Scientist: The target is bacterial thioredoxin: MLFSVAIPGTGKTGTTEIVPDIPAKNTVTMVDLGAKTCIPCKLMAPILEELEKEYKGRAAVIFIDVWENRDMSKAFRVVTIPTQIFYNKQGQEVYRHIGFFDKDSIKEKLDALIAE

The starting antibody Fv, numbered sequentially along each chain, is: VH: QVQLVQSGAEVKKPGASVKVSCKASGYTFTNDVMHWVRQAPGQGLEWMGYIIAFDGYTKYAQNFQDRVTMTRDTSISTAYMELSRLRSDDTAVYYCARDVDPDTEEEGYVYWGQGTTVTVSS VL: DIVMSQSPSSLSASVGDRVTITCKSSQSLLSSIYNENSLAWYQQKPGKSPKLLIYWADKLESGVPDRFSGSGSGTDFTLTISSLQPEDFATYYCQQEYTSYTFGQGTKLEIK

The two are predicted to dock like this:
Amino acid sequence: MLFSVAIPGTGKTGTTEIVPDIPAKNTVTMVDLGAKTCIPCKLMAPILEELEKEYKGRAAVIFIDVWENRDMSKAFRVVTIPTQIFYNKQGQEVYRHIGFFDKDSIKEKLDALIAE
Amino acid sequence: QVQLVQSGAEVKKPGASVKVSCKASGYTFTNDVMHWVRQAPGQGLEWMGYIIAFDGYTKYAQNFQDRVTMTRDTSISTAYMELSRLRSDDTAVYYCARDVDPDTEEEGYVYWGQGTTVTVSS
Amino acid sequence: DIVMSQSPSSLSASVGDRVTITCKSSQSLLSSIYNENSLAWYQQKPGKSPKLLIYWADKLESGVPDRFSGSGSGTDFTLTISSLQPEDFATYYCQQEYTSYTFGQGTKLEIK
Repeated sequence: MLFSVAIPGTGKTGTTEIVPDIPAKNTVTMVDLGAKTCIPCKLMAPILEELEKEYKGRAAVIFIDVWENRDMSKAFRVVTIPTQIFYNKQGQEVYRHIGFFDKDSIKEKLDALIAE
Repeated sequence: QVQLVQSGAEVKKPGASVKVSCKASGYTFTNDVMHWVRQAPGQGLEWMGYIIAFDGYTKYAQNFQDRVTMTRDTSISTAYMELSRLRSDDTAVYYCARDVDPDTEEEGYVYWGQGTTVTVSS
Repeated sequence: DIVMSQSPSSLSASVGDRVTITCKSSQSLLSSIYNENSLAWYQQKPGKSPKLLIYWADKLESGVPDRFSGSGSGTDFTLTISSLQPEDFATYYCQQEYTSYTFGQGTKLEIK
């Protein structure tokens, strides 16, 4: 049995796979792609949690688990995890970092993008 | 198979420094995190810090922050821990430990070196 | 650094007994990213390197007997041995893996 989701006013039905709305609209965004089986990714987790709290309302800090979303590596063109992708307020990718990225270095990037 | 082979036992005087090596084999060293843990005679395990082999990023335990330096040489797959200004209570077995098998989706597996005994005495 | 407090520091028990060891952290170990608690349990026998028993607070490492189990969340955690065996004589450590990797003080388990 198939189920479907109808969006009011559009008349659409069926199952739709939607890539999350990334980057966040009109907001500096960092996306971290990782997995809990990846040790550098595990070390990133508390950094991401702290940054999400510290940048609430100023920048979006988003985590995507690549094993729960196997198409994400293709969508973001990521071949190695963890990878952090930075978007400016206009939604343009301006930087990406491969591997573990420490909190102070991330803050430096976010603060610079916020100030633009 | 993964192996961590540490340098041999050391005897040091108070005030000296010691540098322990940990040579890794059987996996890709540059993608991993190497921990250092010590255990004084009759005492518990004490985490000292880690180094990320890829870029050399380190995090040290508060108690060691001012005396420990962790480094690595990726060309020979070797991690190093140096402890300075040694005291008699630094007498311990020092272990390197590598977290998890990077070639699986499984978590939790940890490889330990054989340990290096460091004795600090006058 | 997160402080880990283990209790008891030692205990004696008989073969077949149910044994519990507790561990308390100075702050929550629950990762909102993974919805898992970053806590491990290790067993160490004299003259040997530590052996991982439990990871993510309640997940049994491969090859570890199922008489071992972990439970708890946040700041309070328990290791349970449901039916103690002679080979379980050892010292047990909890370790937080959240922001650093600090160990509890250890619990020495002696078999009567």

Colleague: Every structure and outcome here is computed rather than measured, with each effect judged by comparing predicted interfaces.

Scientist: Before I put light-chain S31T/Y101N on the order sheet, does it hurt binding?

Colleague: No, it is predicted to be essentially neutral, so the starting design remains the parent. Position 31 trades a hydrogen bond to target E49 for packing against A45, and position 101 lets go of target L43. Light-chain I33 also shifts its packing from target L48 and E49 to F3. The gains may offset the losses.

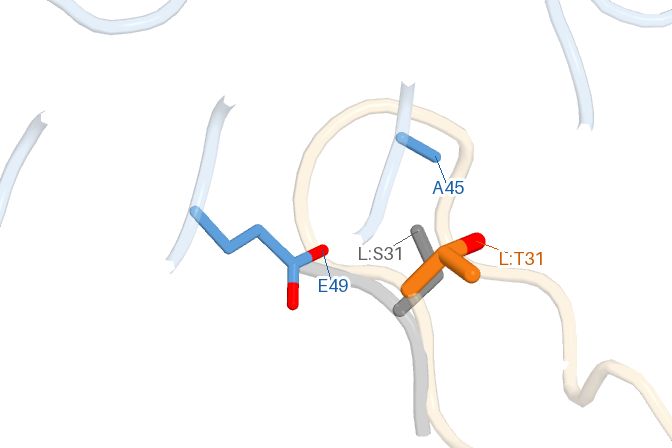
Light-chain S31T beside target A45 and E49, with the old side chain gray, the new one orange and target residues blue. Here and below, any dashes link polar atoms that lie close in one sampled model; the discussion ignores those that don't recur across predictions.

Scientist: Does heavy-chain I52V with light-chain K59G hold the target more tightly?

Colleague: Seemingly not; its modelled grip loosens, and both are dropped. Isoleucine spans target L43 and F100, while the shorter valine reaches only F100. Glycine removes a faint contact with target K36. Thinner hydrophobic packing is a plausible cause, though neither mutation is isolated.

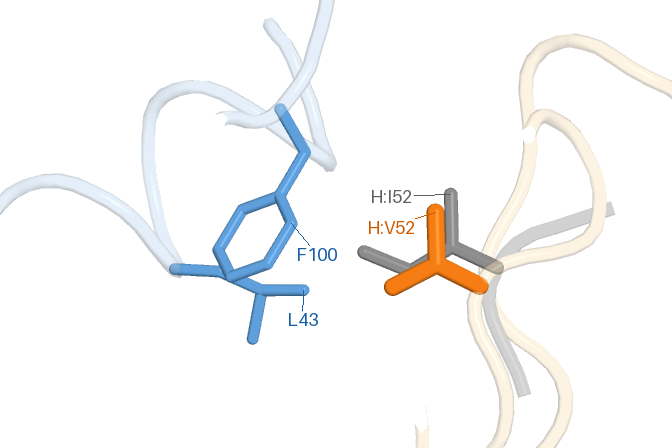
Heavy-chain I52V with target L43 and F100.

Scientist: Is binding enhanced by heavy-chain Y50F/Y57W?

Colleague: No, predicted binding is essentially unaltered, and the parent stays. Position 50 still rests against target L43, and 57 against target F100 and D102, so other aromatic rings appear to serve equally well. A new hydrogen bond from heavy-chain N31 to the backbone of target I81 brings no evident advantage.

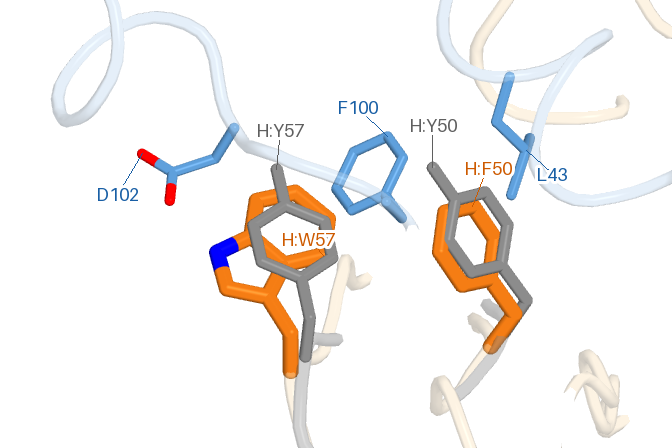
Heavy-chain Y50F/Y57W with target L43, F100 and D102.

Scientist: How does light-chain Y34P/E36M compare with the parent?

Colleague: It is predicted to underperform badly and is discarded. In the parent, Y34 lies against target A35, K36, A45 and F63, while E36 forms a salt bridge with target K36. The mutant cannot be placed reliably, so its contacts are unknown. Losing the ring, losing the charge or constraining the loop with proline could each contribute.

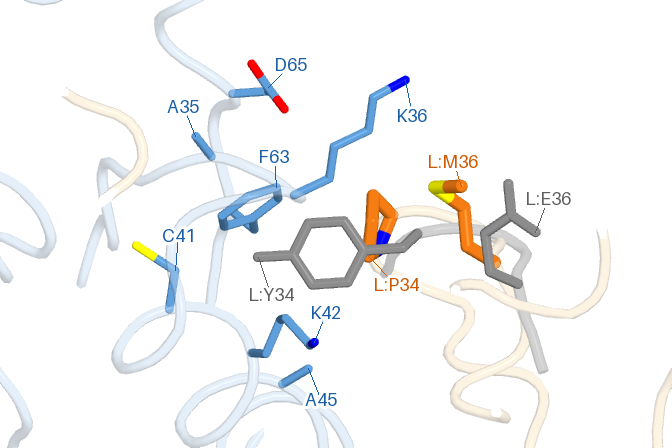
Light-chain Y34P/E36M with target residues including A35, K36, A45 and F63.

Scientist: Would you expect light-chain Y101T to loosen the hold?

Colleague: Yes, the predicted hold loosens greatly, so tyrosine stays. Its ring touches target L43, whereas the threonine mutant has no dependable bound arrangement. Ring loss alone is a poor explanation, since asparagine is tolerated here alongside light-chain S31T. Perhaps threonine's branching near the backbone disturbs the loop.

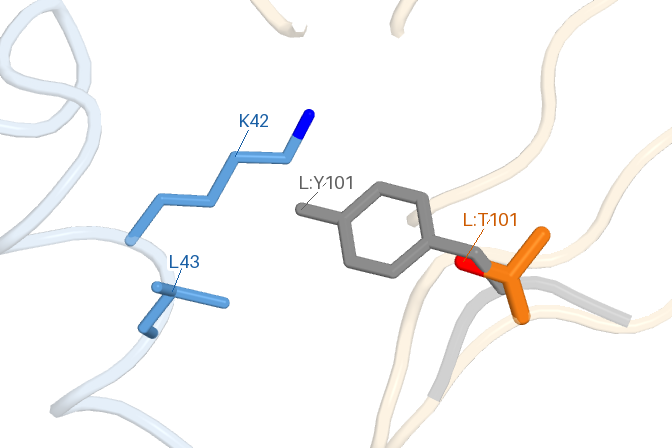
Light-chain Y101T with target K42 and L43.

Scientist: Before I order light-chain S38Y, does it hurt binding?

Colleague: No, it is predicted to help, and this mutant becomes the parent. Serine makes no consistent contact, but tyrosine reaches target K42 and A45. The larger side chain probably fills unused space, outweighing the loss of packing between light-chain W56 and target K42.

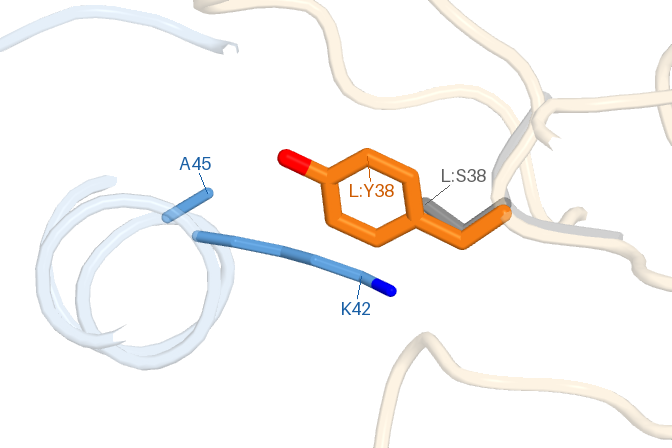
Light-chain S38Y with target K42 and A45.

Scientist: Does light-chain Y101F hold on more tightly?

Colleague: Seemingly yes, by the prediction, and it is carried forward. Either ring contacts target L43, but removing the hydroxyl may suit that nonpolar neighbour. Elsewhere, light-chain Y38 gains a hydrogen bond to the backbone of target K42, and light-chain W56 meets that lysine again. Light-chain Y34 and T99 lose packing against target C41 and P46, respectively, so the benefit may come from a wider resettling.

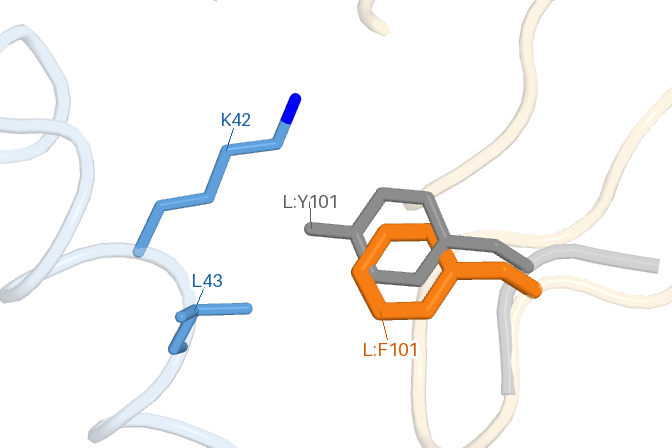
Light-chain Y101F with target K42 and L43.

Scientist: Does light-chain S32K enhance binding?

Colleague: No, computed binding is essentially unaltered, so serine stays. Both residues hydrogen-bond to target E49 through their own backbone, which probably explains why the side chain matters little.

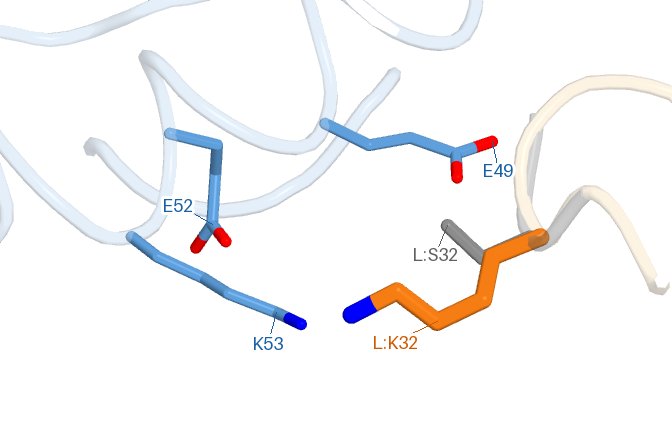
Light-chain S32K with target E49, E52 and K53.

Scientist: Evaluate heavy-chain D55Q/E106I against the parent.

Colleague: It is predicted to outperform the parent and takes its place. Aspartate 55 only grazes target F100, while the longer, neutral glutamine packs against it and hydrogen-bonds to its backbone. Position 106 has no lasting contact before or after. Glutamine offers the visible explanation, but both mutations remove negative charge, and the credit belongs to the pair.

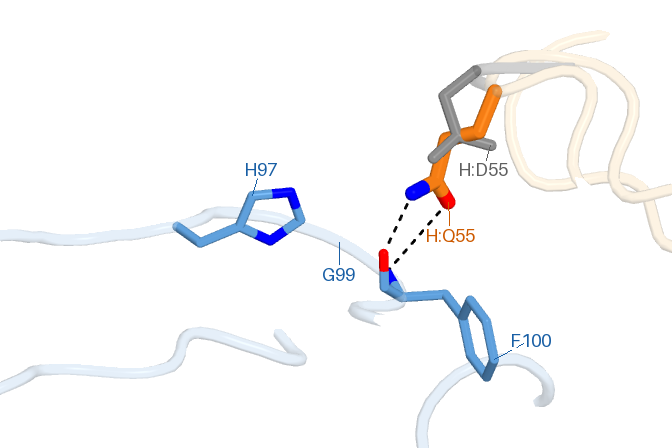
Heavy-chain D55Q with target H97, G99 and F100.

Scientist: Would you expect light-chain Y34R to loosen the hold?

Colleague: Yes, the modelled hold loosens, and tyrosine is retained. In this parent it hydrogen-bonds to the backbones of target A35 and C41 and packs against A35, K36, A45 and F63. Arginine bonds to the backbone of target K36 and lies along K36, K42 and A45, leaving F63. Heavy-chain packing against target I39 and P40 also recedes, although heavy-chain D99 gains a salt bridge to target K42. A flexible, charged side chain seems a poor substitute for the ring.

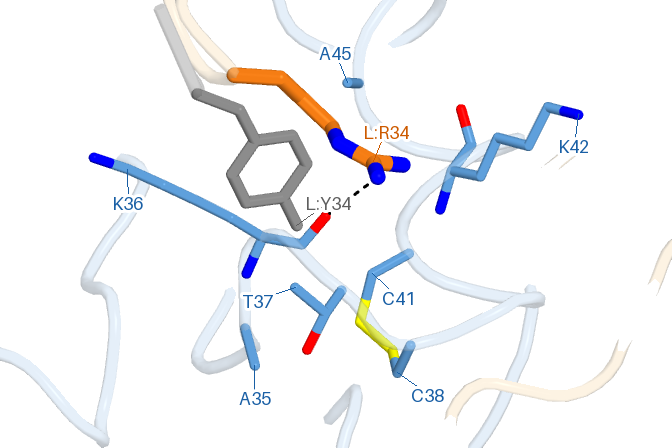
Light-chain Y34R with target residues including A35, K36, C41, K42 and A45.

Scientist: Before I order heavy-chain D101T with light-chain Y38D, does that pair hurt binding?

Colleague: Yes, predicted binding suffers severely, so neither is kept. Heavy-chain position 101 skims target T37, C38 and I39 either way. Light-chain D38 forms a salt bridge with target K42, but gives up tyrosine's bond to that residue's backbone and its packing against target K42 and P46. Light-chain I33 also loses its backbone hydrogen bond to target E49. Charge pairing may not replace the ring's fit, though threonine could share the blame.

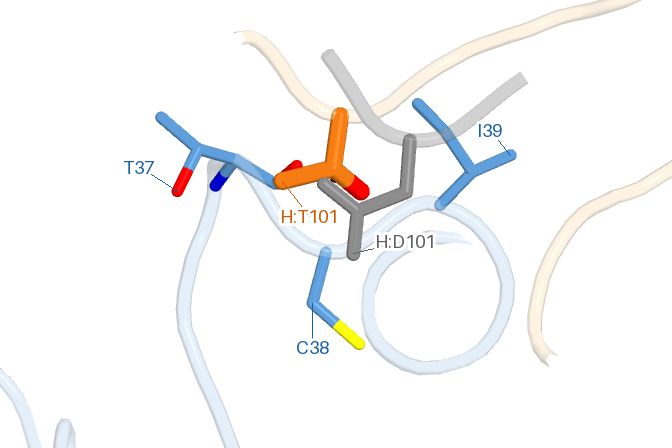
Heavy-chain D101T with target T37, C38 and I39.

Scientist: Does light-chain S32K tighten the grip of the current parent?

Colleague: Seemingly not; the predicted grip again stays similar, and the parent stands. The backbone bond to target E49 persists, and lysine finds no salt bridge despite that nearby acid.

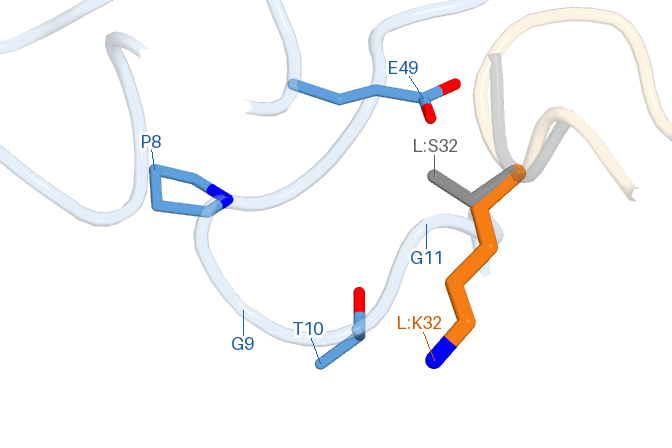
Light-chain S32K with target P8, G9, T10, G11 and E49.

Scientist: Is binding enhanced by heavy-chain Y57G with light-chain S32Y?

Colleague: No, it is essentially unaltered in the prediction, and neither is adopted. Glycine gives up packing against target F100 and D102. The new tyrosine keeps the backbone bond to target E49, packs against it and hydrogen-bonds to target E52. Heavy-chain D101 gains a bond to the backbone of target I39, while heavy-chain N31 leaves target P40. These changes may cancel, or each may matter little.

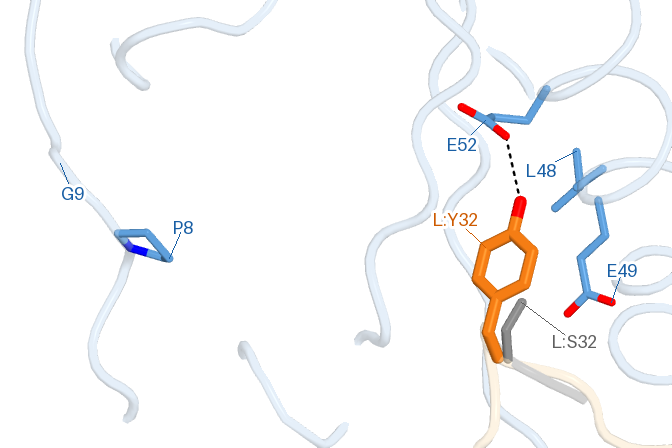
Light-chain S32Y with target P8, G9, L48, E49 and E52.

Scientist: How does light-chain Y34F compare with the parent?

Colleague: It is predicted to match the parent, which stays. Phenylalanine loses the hydrogen bonds to the target backbone but still covers target A35, K36, A45 and F63, and packs against C41. Heavy-chain N31 slips off target P40. Taken with the arginine result, this suggests that the ring matters more than its hydroxyl.

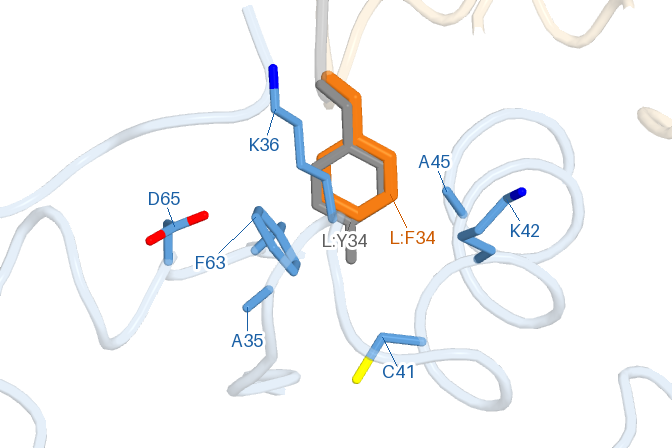
Light-chain Y34F with target residues including A35, K36, C41, A45 and F63.

Scientist: Would you expect light-chain W56Q to loosen the hold?

Colleague: Yes, the computed hold loosens sharply, so tryptophan stays. It lies against target K36 and K42, whereas glutamine hardly reaches K42. Light-chain Y38 also loses its bond to the backbone of target K42 and its packing against P46, and light-chain E97 loses its salt bridge to target K42. Light-chain T99 regains target P46, apparently to little effect. The broad ring probably helps organize the contacts around target K42.

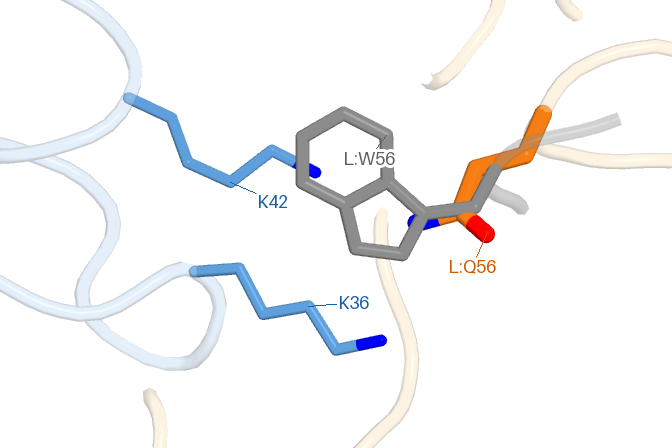
Light-chain W56Q with target K36 and K42.

Scientist: Before heavy-chain D101N goes on the order sheet, does it hurt binding?

Colleague: No, it is expected to be essentially neutral, and the parent is unchanged. Asparagine brushes target T37, C38 and I39 as aspartate does, while heavy-chain N31 loses touch with target P40. The negative charge appears dispensable.

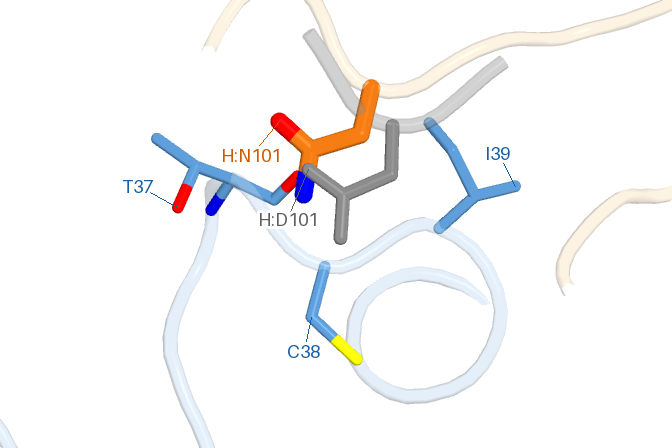
Heavy-chain D101N with target T37, C38 and I39.

Scientist: Does heavy-chain D101S hold on more tightly?

Colleague: Seemingly not; the modelled grip stays similar, and aspartate remains. Serine replaces those glancing contacts with a hydrogen bond to the backbone of target I39, without evident benefit. This tolerance points toward light-chain Y38D as the main problem in its pairing with heavy-chain D101T, without proving it.

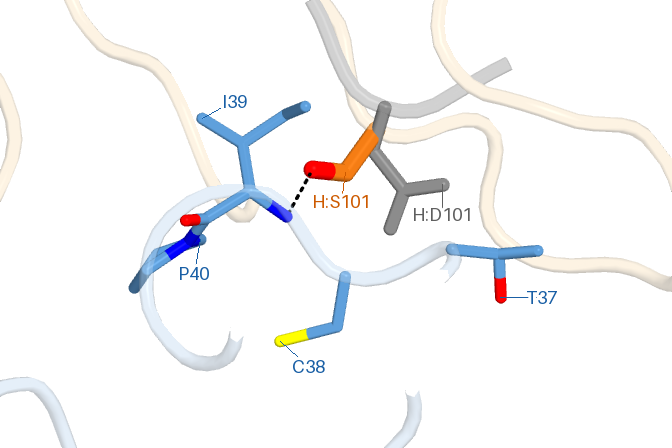
Heavy-chain D101S with target T37, C38, I39 and P40.

Scientist: Which design is best overall?

Colleague: The one carrying heavy-chain D55Q/E106I and light-chain S38Y/Y101F. It is predicted to bind far better than the start, with a confidently modelled interface: VH: QVQLVQSGAEVKKPGASVKVSCKASGYTFTNDVMHWVRQAPGQGLEWMGYIIAFQGYTKYAQNFQDRVTMTRDTSISTAYMELSRLRSDDTAVYYCARDVDPDTEIEGYVYWGQGTTVTVSS VL: DIVMSQSPSSLSASVGDRVTITCKSSQSLLSSIYNENYLAWYQQKPGKSPKLLIYWADKLESGVPDRFSGSGSGTDFTLTISSLQPEDFATYYCQQEYTSFTFGQGTKLEIK

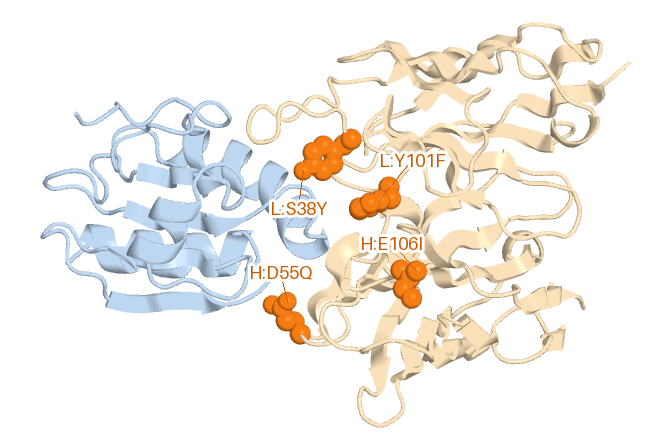
The final complex, with the target pale blue, the binder pale orange and side chains that differ from the start as orange spheres.

Scientist: What does this target want from a binder?

Colleague: Around target K36 and K42, the predictions favor aromatic rings: tyrosine or phenylalanine at light-chain 34, tyrosine at 38 and tryptophan at 56. Lysine offers a hydrocarbon stem for such packing as well as a charged tip, which light-chain E36 and E97 meet with salt bridges.

Target I39, L43 and F100 appear to suit hydrophobic partners, supplied by heavy-chain V33, Y50 and I52 and light-chain F101. Heavy-chain Q55, favored together with I106, adds a hydrogen bond to the target backbone. Target E49 takes hydrogen bonds from light-chain S31 and Y98 and the backbone of light-chain 32 and 33. Light-chain 32 and heavy-chain 101 tolerate different side chains without predicted gain.

The predictions argue against replacing the light-chain rings at 34, 38 or 56 with charged or small polar residues, against threonine at light-chain 101 and, less certainly, against shortening heavy-chain I52. They favor preserving close packing, with new hydrogen bonds and salt bridges added only where that fit survives.